Target, mRNA interferase from the Terrabacteria group: MRKGEIWLINLDPTIGAEIRKTRPAVIVNDDAIGILPLRVIVPFTDWKDRYSVAPWMVKVEPHAGNGLAKTSAADAFQIRSLSTERIINRLGTLSSYKLEEILNAIESVLGR

Starting minibinder: MSEEEKKRKEFEEKMKEYKKILKEAFKEGASESEIREIIQNNGQELFQLIAFLYGDEGKEEFSEEMIDFLEENQ

A model of the two together, with the target as the first chain:
């Protein structure tokens, strides 16, 4: 699980139950914390054109390398840490350009 | 007053001021970069309050609410 990778994540309230709620997410934490059982992620949702007004929303088109099935929005306001137990399977990796765009969106939420 | 109630009043006041700043900027014809700067400079406090008061579910709702606001005022 490395920075810029897209993984399917478990968003169910209880770990260990049948998984019913999943969403793609990009890992945004520095790789140096990778020995911890935690990752910081930004989840994706379906892209809507009205999201273009928001600097915290980043449009990501499906691409051979990223594993997304449809045009998606990375929503930096929904940034969170989660247990690595919630990280299910790898979908792909963002381009460095798109990862930088998402990191800039995170700065608009958290500041420097 | 409880800590949570104090934070809710703080959130309401900051949200009102934040929206006022954005409305005035739109009225004055602020550029896209100027709007982004206002969001970056003022949104951080709101993010912290939302995370404290409403958790991860609140972050999703706030994102949609602010998008609605920006769309209505452009």
């Amino acid at each position: 699980m490395r920075k810029g990778e897209i993984w399917l994540i478990n968003l169910d309230p209880t770990i260990g139950a049948e998984i019913r709620k999943t969403r793609p997410a990009v890992i945004v934490n520095d790789d140096a914390i990778g020995i911890l059982p935690l990752r910081v992620i930004v989840p994706f949702t379906d892209w809507k054109d009205r999201y273009s007004v928001a600097p915290w929303m980043v449009k990501v088109e499906p691409h051979a390398g990223n594993g997304l099935a449809k045009t998606s929005a990375a929503d930096a306001f929904q940034i969170r840490s989660l247990s690595t137990e919630r990280i299910i399977n790898r979908l792909g990796t963002l381009s460095s350009y798109k990862l930088e765009e998402i990191l800039n969106a995170i700065e608009s939420v958290l500041g420097r | 007053m409880s800590e949570e109630e104090k934070k809710r009043k703080e959130f309401e006041e900051k949200m009102k001021e934040y929206k006022k700043i954005l409305k005035e900027a739109f009225k004055e014809g602020a550029s896209e970069s100027e709007i982004r700067e206002i969001i970056q400079n003022n949104g951080q406090e709101l993010f912290q309050l939302i995370a404290f008061l409403y958790g991860d579910e609140g972050k999703e709702e706030f994102s949609e609410e602010m998008i609605d606001f920006l769309e209505e005022n452009q």

All structures and outcomes were computed rather than measured, with each substitution's effect inferred from how a prediction model rated the interface.

## Variant 1

With Q40L/S63F in the binder, predicted affinity fell relative to the starting design, which remained the baseline. Binder Gln40 had rested against target Ser108, while Ser63 hydrogen-bonded to target Trp56 and Asp75 and touched Phe77. The variant could not be placed reliably. Phenylalanine lacks serine's hydroxyl and may have crowded this site, although the substitutions were not tested separately.

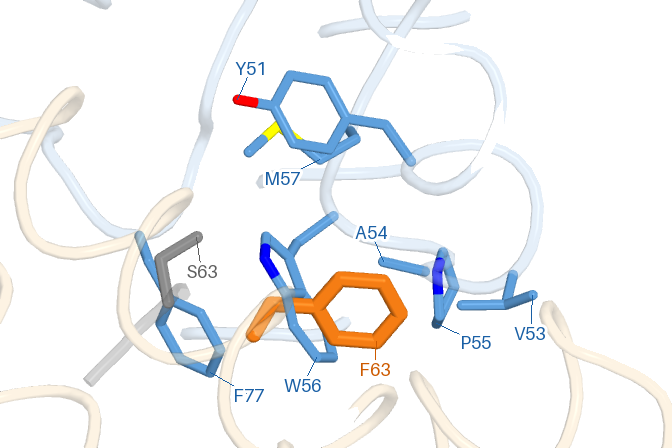
S63F overlaid on the baseline pose near target Trp56, Met57 and Phe77, with the old side chain gray, the new one orange and target residues blue. The close-ups each come from a single predicted structure, whose polar contacts are dashed; the discussion ignores those that don't recur across predictions.

## Variant 2

I39F/I67L/Q74F was predicted to diminish binding. In the baseline, binder Ile39 lay against target Pro55 and Trp56, Gln74 touched Val53, and Ile67 nestled among Arg50, Tyr51, Ala54, Trp56 and Met57. No dependable binding mode emerged. All three replacements were hydrophobic, so shape may have mattered more here than added nonpolar surface.

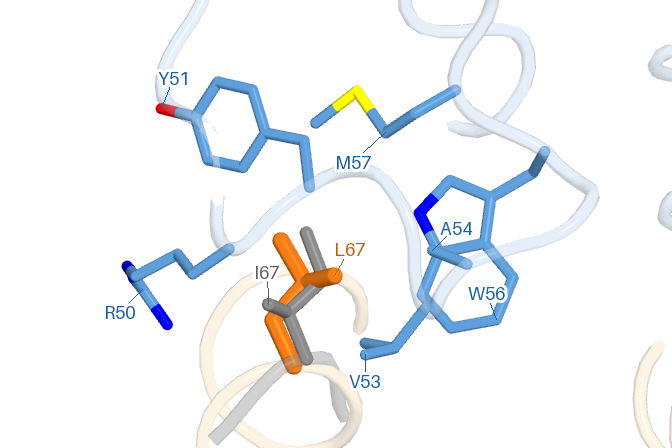
I67L superimposed on the baseline pose among target Arg50, Tyr51, Ala54, Trp56 and Met57.

## Variant 3

The modelled interaction got weaker with Q48A/D56E/S63Q, and the binder's position became uncertain. Binder Gln48 had made no consistent contact, whereas Asp56 lay against target Arg80. Glutamate preserved that residue's charge. Glutamine at 63 could still form hydrogen bonds, but may have been too long to reproduce those of serine with target Trp56 and Asp75.

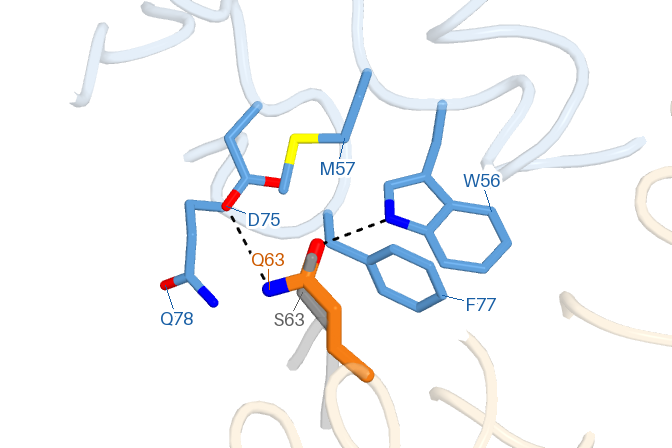
S63Q beside target Trp56, Asp75 and Phe77.

## Variant 4

Computed binding went down with Q40V/S63D. Valine shortened the binder side chain facing target Ser108, and aspartate put a negative charge where Ser63 had bonded to target Asp75. Repulsion between the carboxylates was a plausible cause, but the model gave no reliable complex in which to check it.

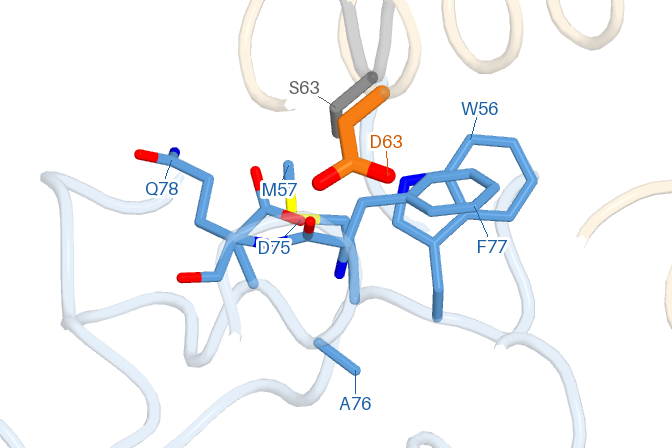
S63D shown on the baseline pose near target Trp56, Asp75 and Phe77.

## Variant 5

R36F/Q40L/K59V was expected to hurt binding. Binder Arg36 had contacted target Pro55, Gln40 had met Ser108, and Lys59 had run alongside Gln78 and hydrogen-bonded to the Ile79 backbone. The variant's orientation was unresolved. Valine has neither lysine's reach nor its amino group, which may have contributed.

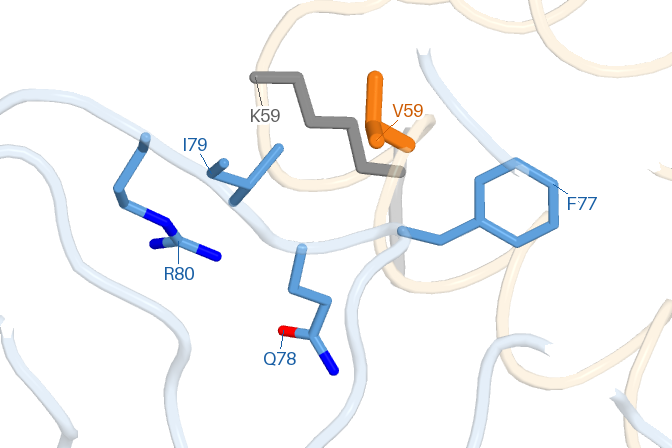
K59V overlaid on the baseline pose beside target Gln78, Ile79 and Arg80.

## Variant 6

Predicted affinity fell with I39Y/I67L/D68E, again without a trustworthy pose. Tyrosine added bulk where binder Ile39 met target Pro55 and Trp56. The other substitutions were conservative, but leucine altered the branching of the closely packed Ile67, and glutamate lengthened the side chain that formed a salt bridge with target Arg50. Any of these could have disturbed the fit.

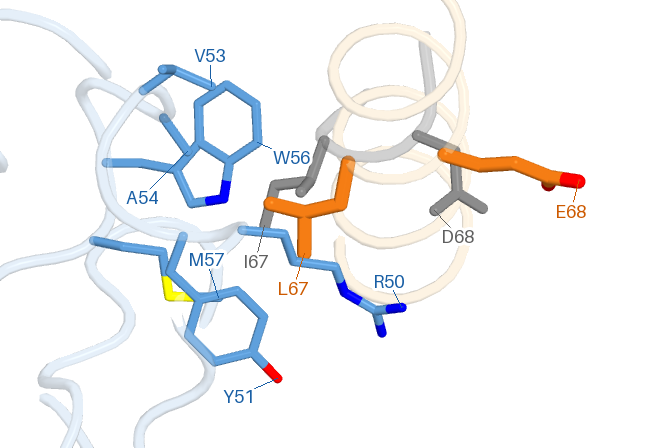
I67L/D68E near target Arg50, Tyr51, Trp56 and Met57.

## Variant 7

E60N/F62E/S63Y weakened the modelled interaction and left the docking uncertain. Asparagine removed the charge behind binder Glu60's salt bridge with target Arg23. Glutamate replaced the Phe62 ring that lay against target Phe77, and tyrosine greatly enlarged position 63. Charge pairing, aromatic packing and steric fit may all have suffered.

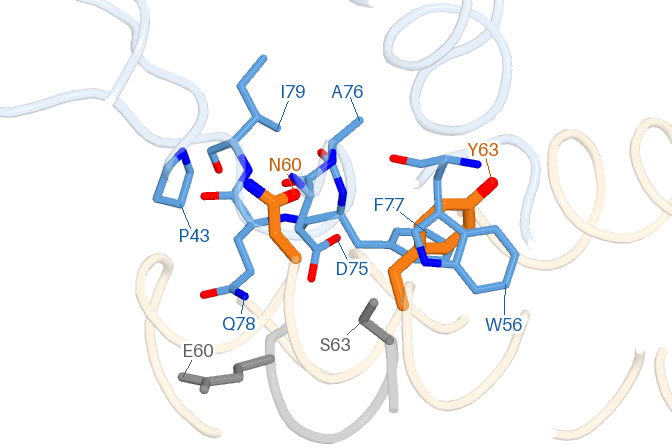
S63Y/E60N superimposed on the baseline pose near target Trp56, Asp75, Phe77 and Gln78.

## Variant 8

With R36Y/E60M/F62L, computed binding went down, so the starting design remained the baseline. No well-defined complex was obtained. Tyrosine could in principle stack on target Pro55, which binder Arg36 had touched. However, methionine at 60 could not form a salt bridge with target Arg23, and leucine at 62 offered target Phe77 no aromatic partner.

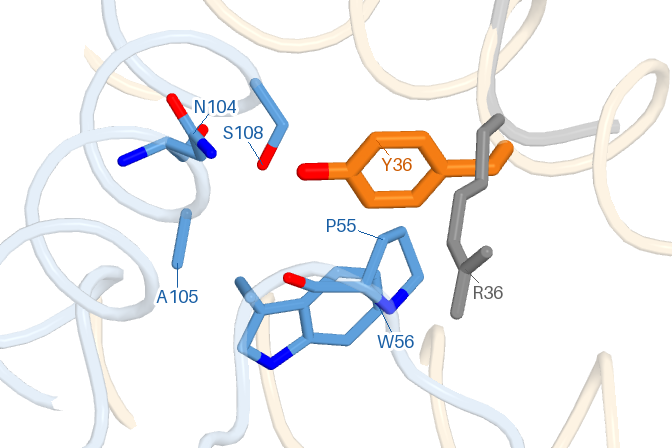
R36Y shown on the baseline pose near target Pro55, Trp56 and Ser108.

## Variant 9

E4Y/G43L raised predicted affinity sharply and became the baseline. Binder position 4, in the first helix, had no persistent target contact before or after. In the second helix, Gly43 had only grazed target Val109, whereas Leu43 packed against Trp56, Phe77, Ser108 and Val109. Filling this largely hydrophobic space was the likeliest explanation, although G43L was not tested alone.

Elsewhere, binder Arg36 gained a hydrogen bond to the target Ser52 backbone, and Gln40 bonded to the side chain and backbone of Ser108. Binder Ser63 lost its contact with target Phe77, and Glu64 lost its bonds to Arg50 and Tyr51.

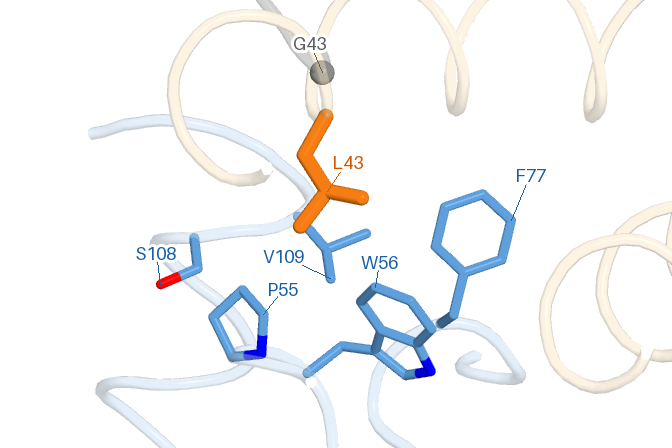
G43L among target Trp56, Phe77, Ser108 and Val109.

## Variant 10

E32K/Q44G/E71V was predicted to boost binding and was carried forward. Binder Glu32 had hydrogen-bonded to target Ser52 and touched Val53, but lysine made no lasting contact. Gln44 had rested on target Leu110 and Gly111, while glycine only brushed the stretch from Ser108 to Gly111. Val71 gave up a salt bridge with target Arg50 but still packed against it and also reached Val53.

Binder Glu64 regained its bonds to target Arg50 and Tyr51, while Gln40 lost its packing and backbone bond with Ser108. The new nonpolar contact and restored Glu64 bonds may have outweighed the losses, but no substitution could be credited individually.

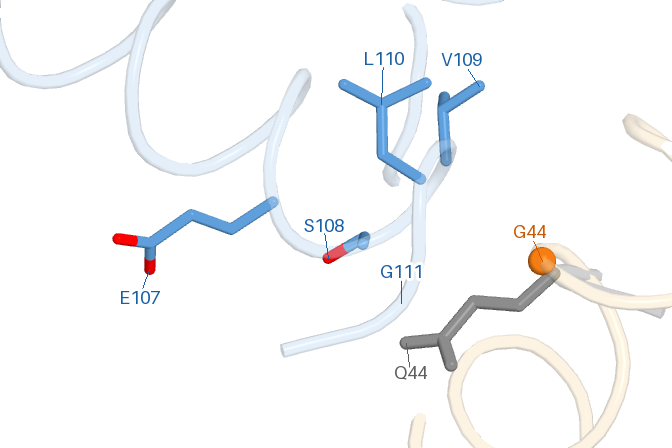
Q44G beside target Ser108, Val109, Leu110 and Gly111.

## Variant 11

Computed binding dropped steeply with D56I/D68Y/Q74S, and the model could not position the binder with confidence. Binder Gln74 had scarcely reached target Val53, but Asp56 had contacted Arg80 and Asp68 had formed a salt bridge with Arg50. Removing both negative charges opposite these arginines probably mattered more than shortening residue 74.

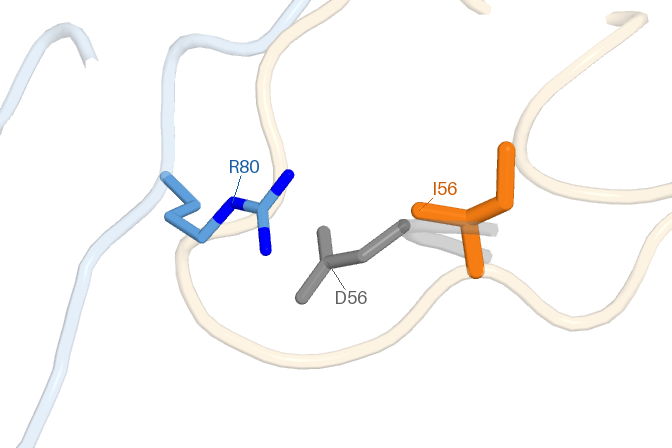
D56I overlaid on the baseline pose beside target Arg80.

## Variant 12

I39W/L43F made the modelled interaction much weaker. Binder Trp39 kept the contacts with target Pro55 and Trp56 and added packing and a backbone hydrogen bond at Ser108. Phe43 still touched target Phe77 and Val109 but lost leucine's contact with Trp56. Binder Gln40, Ser63 and Gln74 also gained contacts, so the contacts alone did not explain the decline. Two large rings a helical turn apart may have fitted poorly.

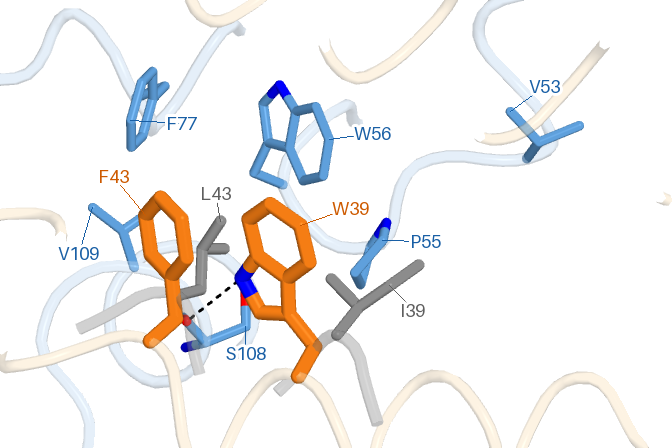
L43F/I39W near target Pro55, Trp56, Phe77, Ser108 and Val109.

## Variant 13

K59E/F62H/S63D was expected to hurt binding severely. It reversed the charge of binder Lys59, which had packed on target Phe77 and Gln78 and bonded to the Ile79 backbone. It also set a more polar ring against target Phe77 and again placed aspartate near Asp75. No credible pose remained, perhaps because both packing and hydrogen bonding were disrupted.

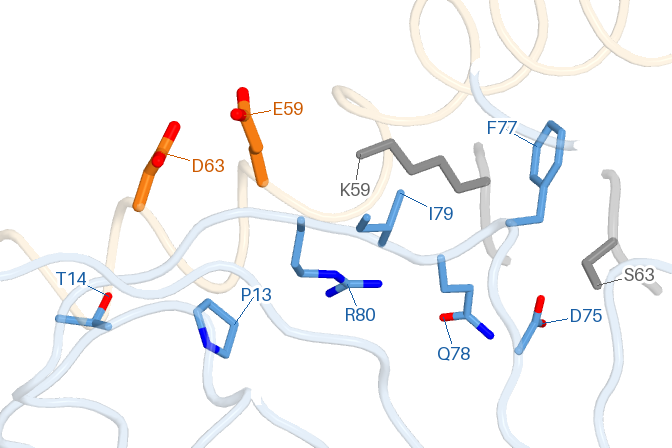
K59E/S63D shown on the baseline pose near target Asp75, Phe77, Gln78 and Ile79.

## Variant 14

Predicted affinity fell markedly with D56E/E64Q/Q74N. Binder Glu56 gained a salt bridge with target Arg80, Gln40 regained contact with Ser108, and Asn74 lost a marginal contact with Val53. Gln64 retained its interactions with target Tyr51, but its salt bridge with Arg50 became a hydrogen bond. The lost charge may have been costly, though these modest changes did not clearly account for so large a decline.

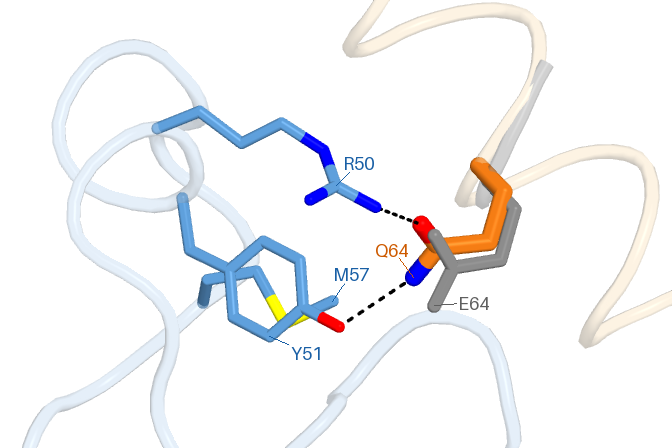
E64Q beside target Arg50, Tyr51 and Met57.

## Variant 15

Computed binding went up with R8E/Y18F/N41E, which became the baseline. Binder positions 8 and 18, in the first helix, and 41, in the second, made no sustained target contact before or after. The only gain was renewed packing of binder Gln40 on target Ser108. An indirect effect through the binder's fold or more negative charge was possible, but the contacts left the cause unclear.

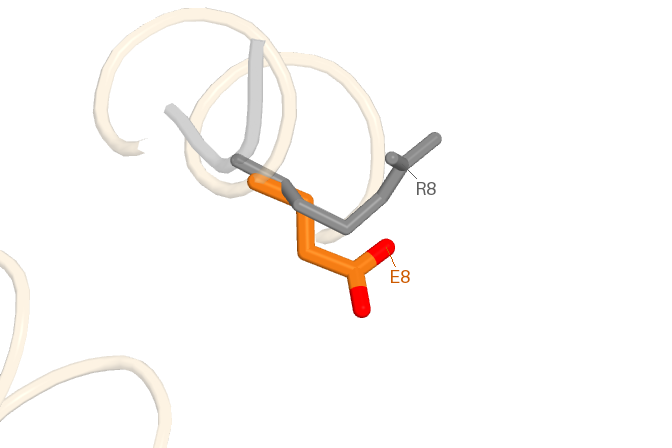
R8E, with no target residue close enough to be drawn.

## Variant 16

F62L/I67L was predicted to diminish binding greatly, and the baseline was retained. Leucine replaced both the binder ring against target Phe77 and the isoleucine among Arg50, Tyr51, Ala54, Trp56 and Met57. Although both positions stayed hydrophobic, no reliable pose was found, suggesting that side-chain shape mattered at one or both.

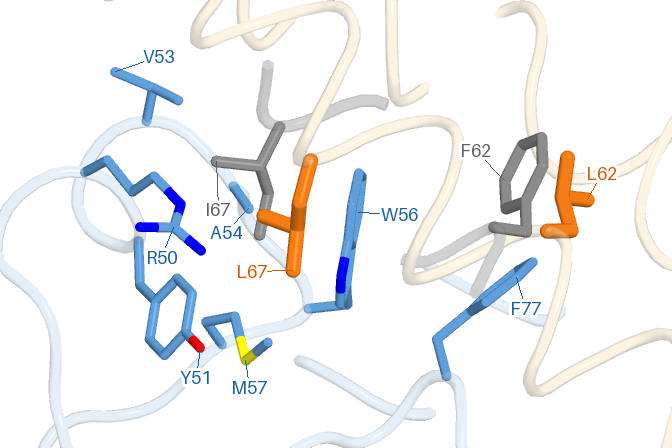
I67L/F62L near target Tyr51, Trp56, Met57 and Phe77.

## Final design

Variant 15 was the best overall, carrying E4Y/R8E/Y18F/E32K/N41E/G43L/Q44G/E71V. Its interface was confidently modelled, and its predicted affinity was far above that of the starting design.

Final sequence: MSEYEKKEKEFEEKMKEFKKILKEAFKEGASKSEIREIIQENLGELFQLIAFLYGDEGKEEFSEEMIDFLVENQ

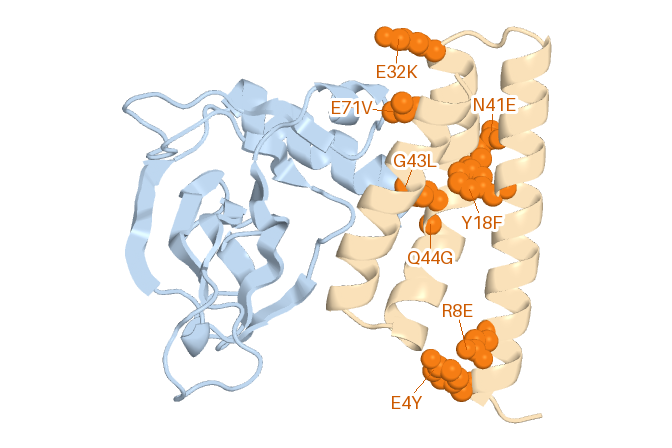
The final complex, with the target pale blue, the binder pale orange and side chains that differ from the start as orange spheres.

## What the predictions favored

The predictions favored close hydrophobic packing by the binder's second and third helices around target Trp56 and Phe77. Binder Leu43 contacted both residues and Val109. Ile39, Met66, Ile67 and Leu70 covered target Trp56, while Phe47, Ile50 and Phe62 met Phe77, and Val71 touched Val53. Binder Gly44 formed a backbone hydrogen bond with target Val109, suggesting that a minimal residue suited that spot.

Around this core, the favored design had a small hydroxyl side chain at binder position 63 for target Trp56 and Asp75, and Lys59 for the Ile79 backbone. Acidic binder residues faced the target's arginines: Glu60 at Arg23, Glu64 and Asp68 at Arg50, and Asp56 at Arg80.

Every substitution was tested in combination, so individual preferences remained inferences. The predictions argued against aromatic residues at binder position 39, especially alongside one at 43, against larger or charged residues at 63 and leucine at 67, and against replacing Lys59 or Phe62 or neutralizing the acids at 56, 60, 64 and 68.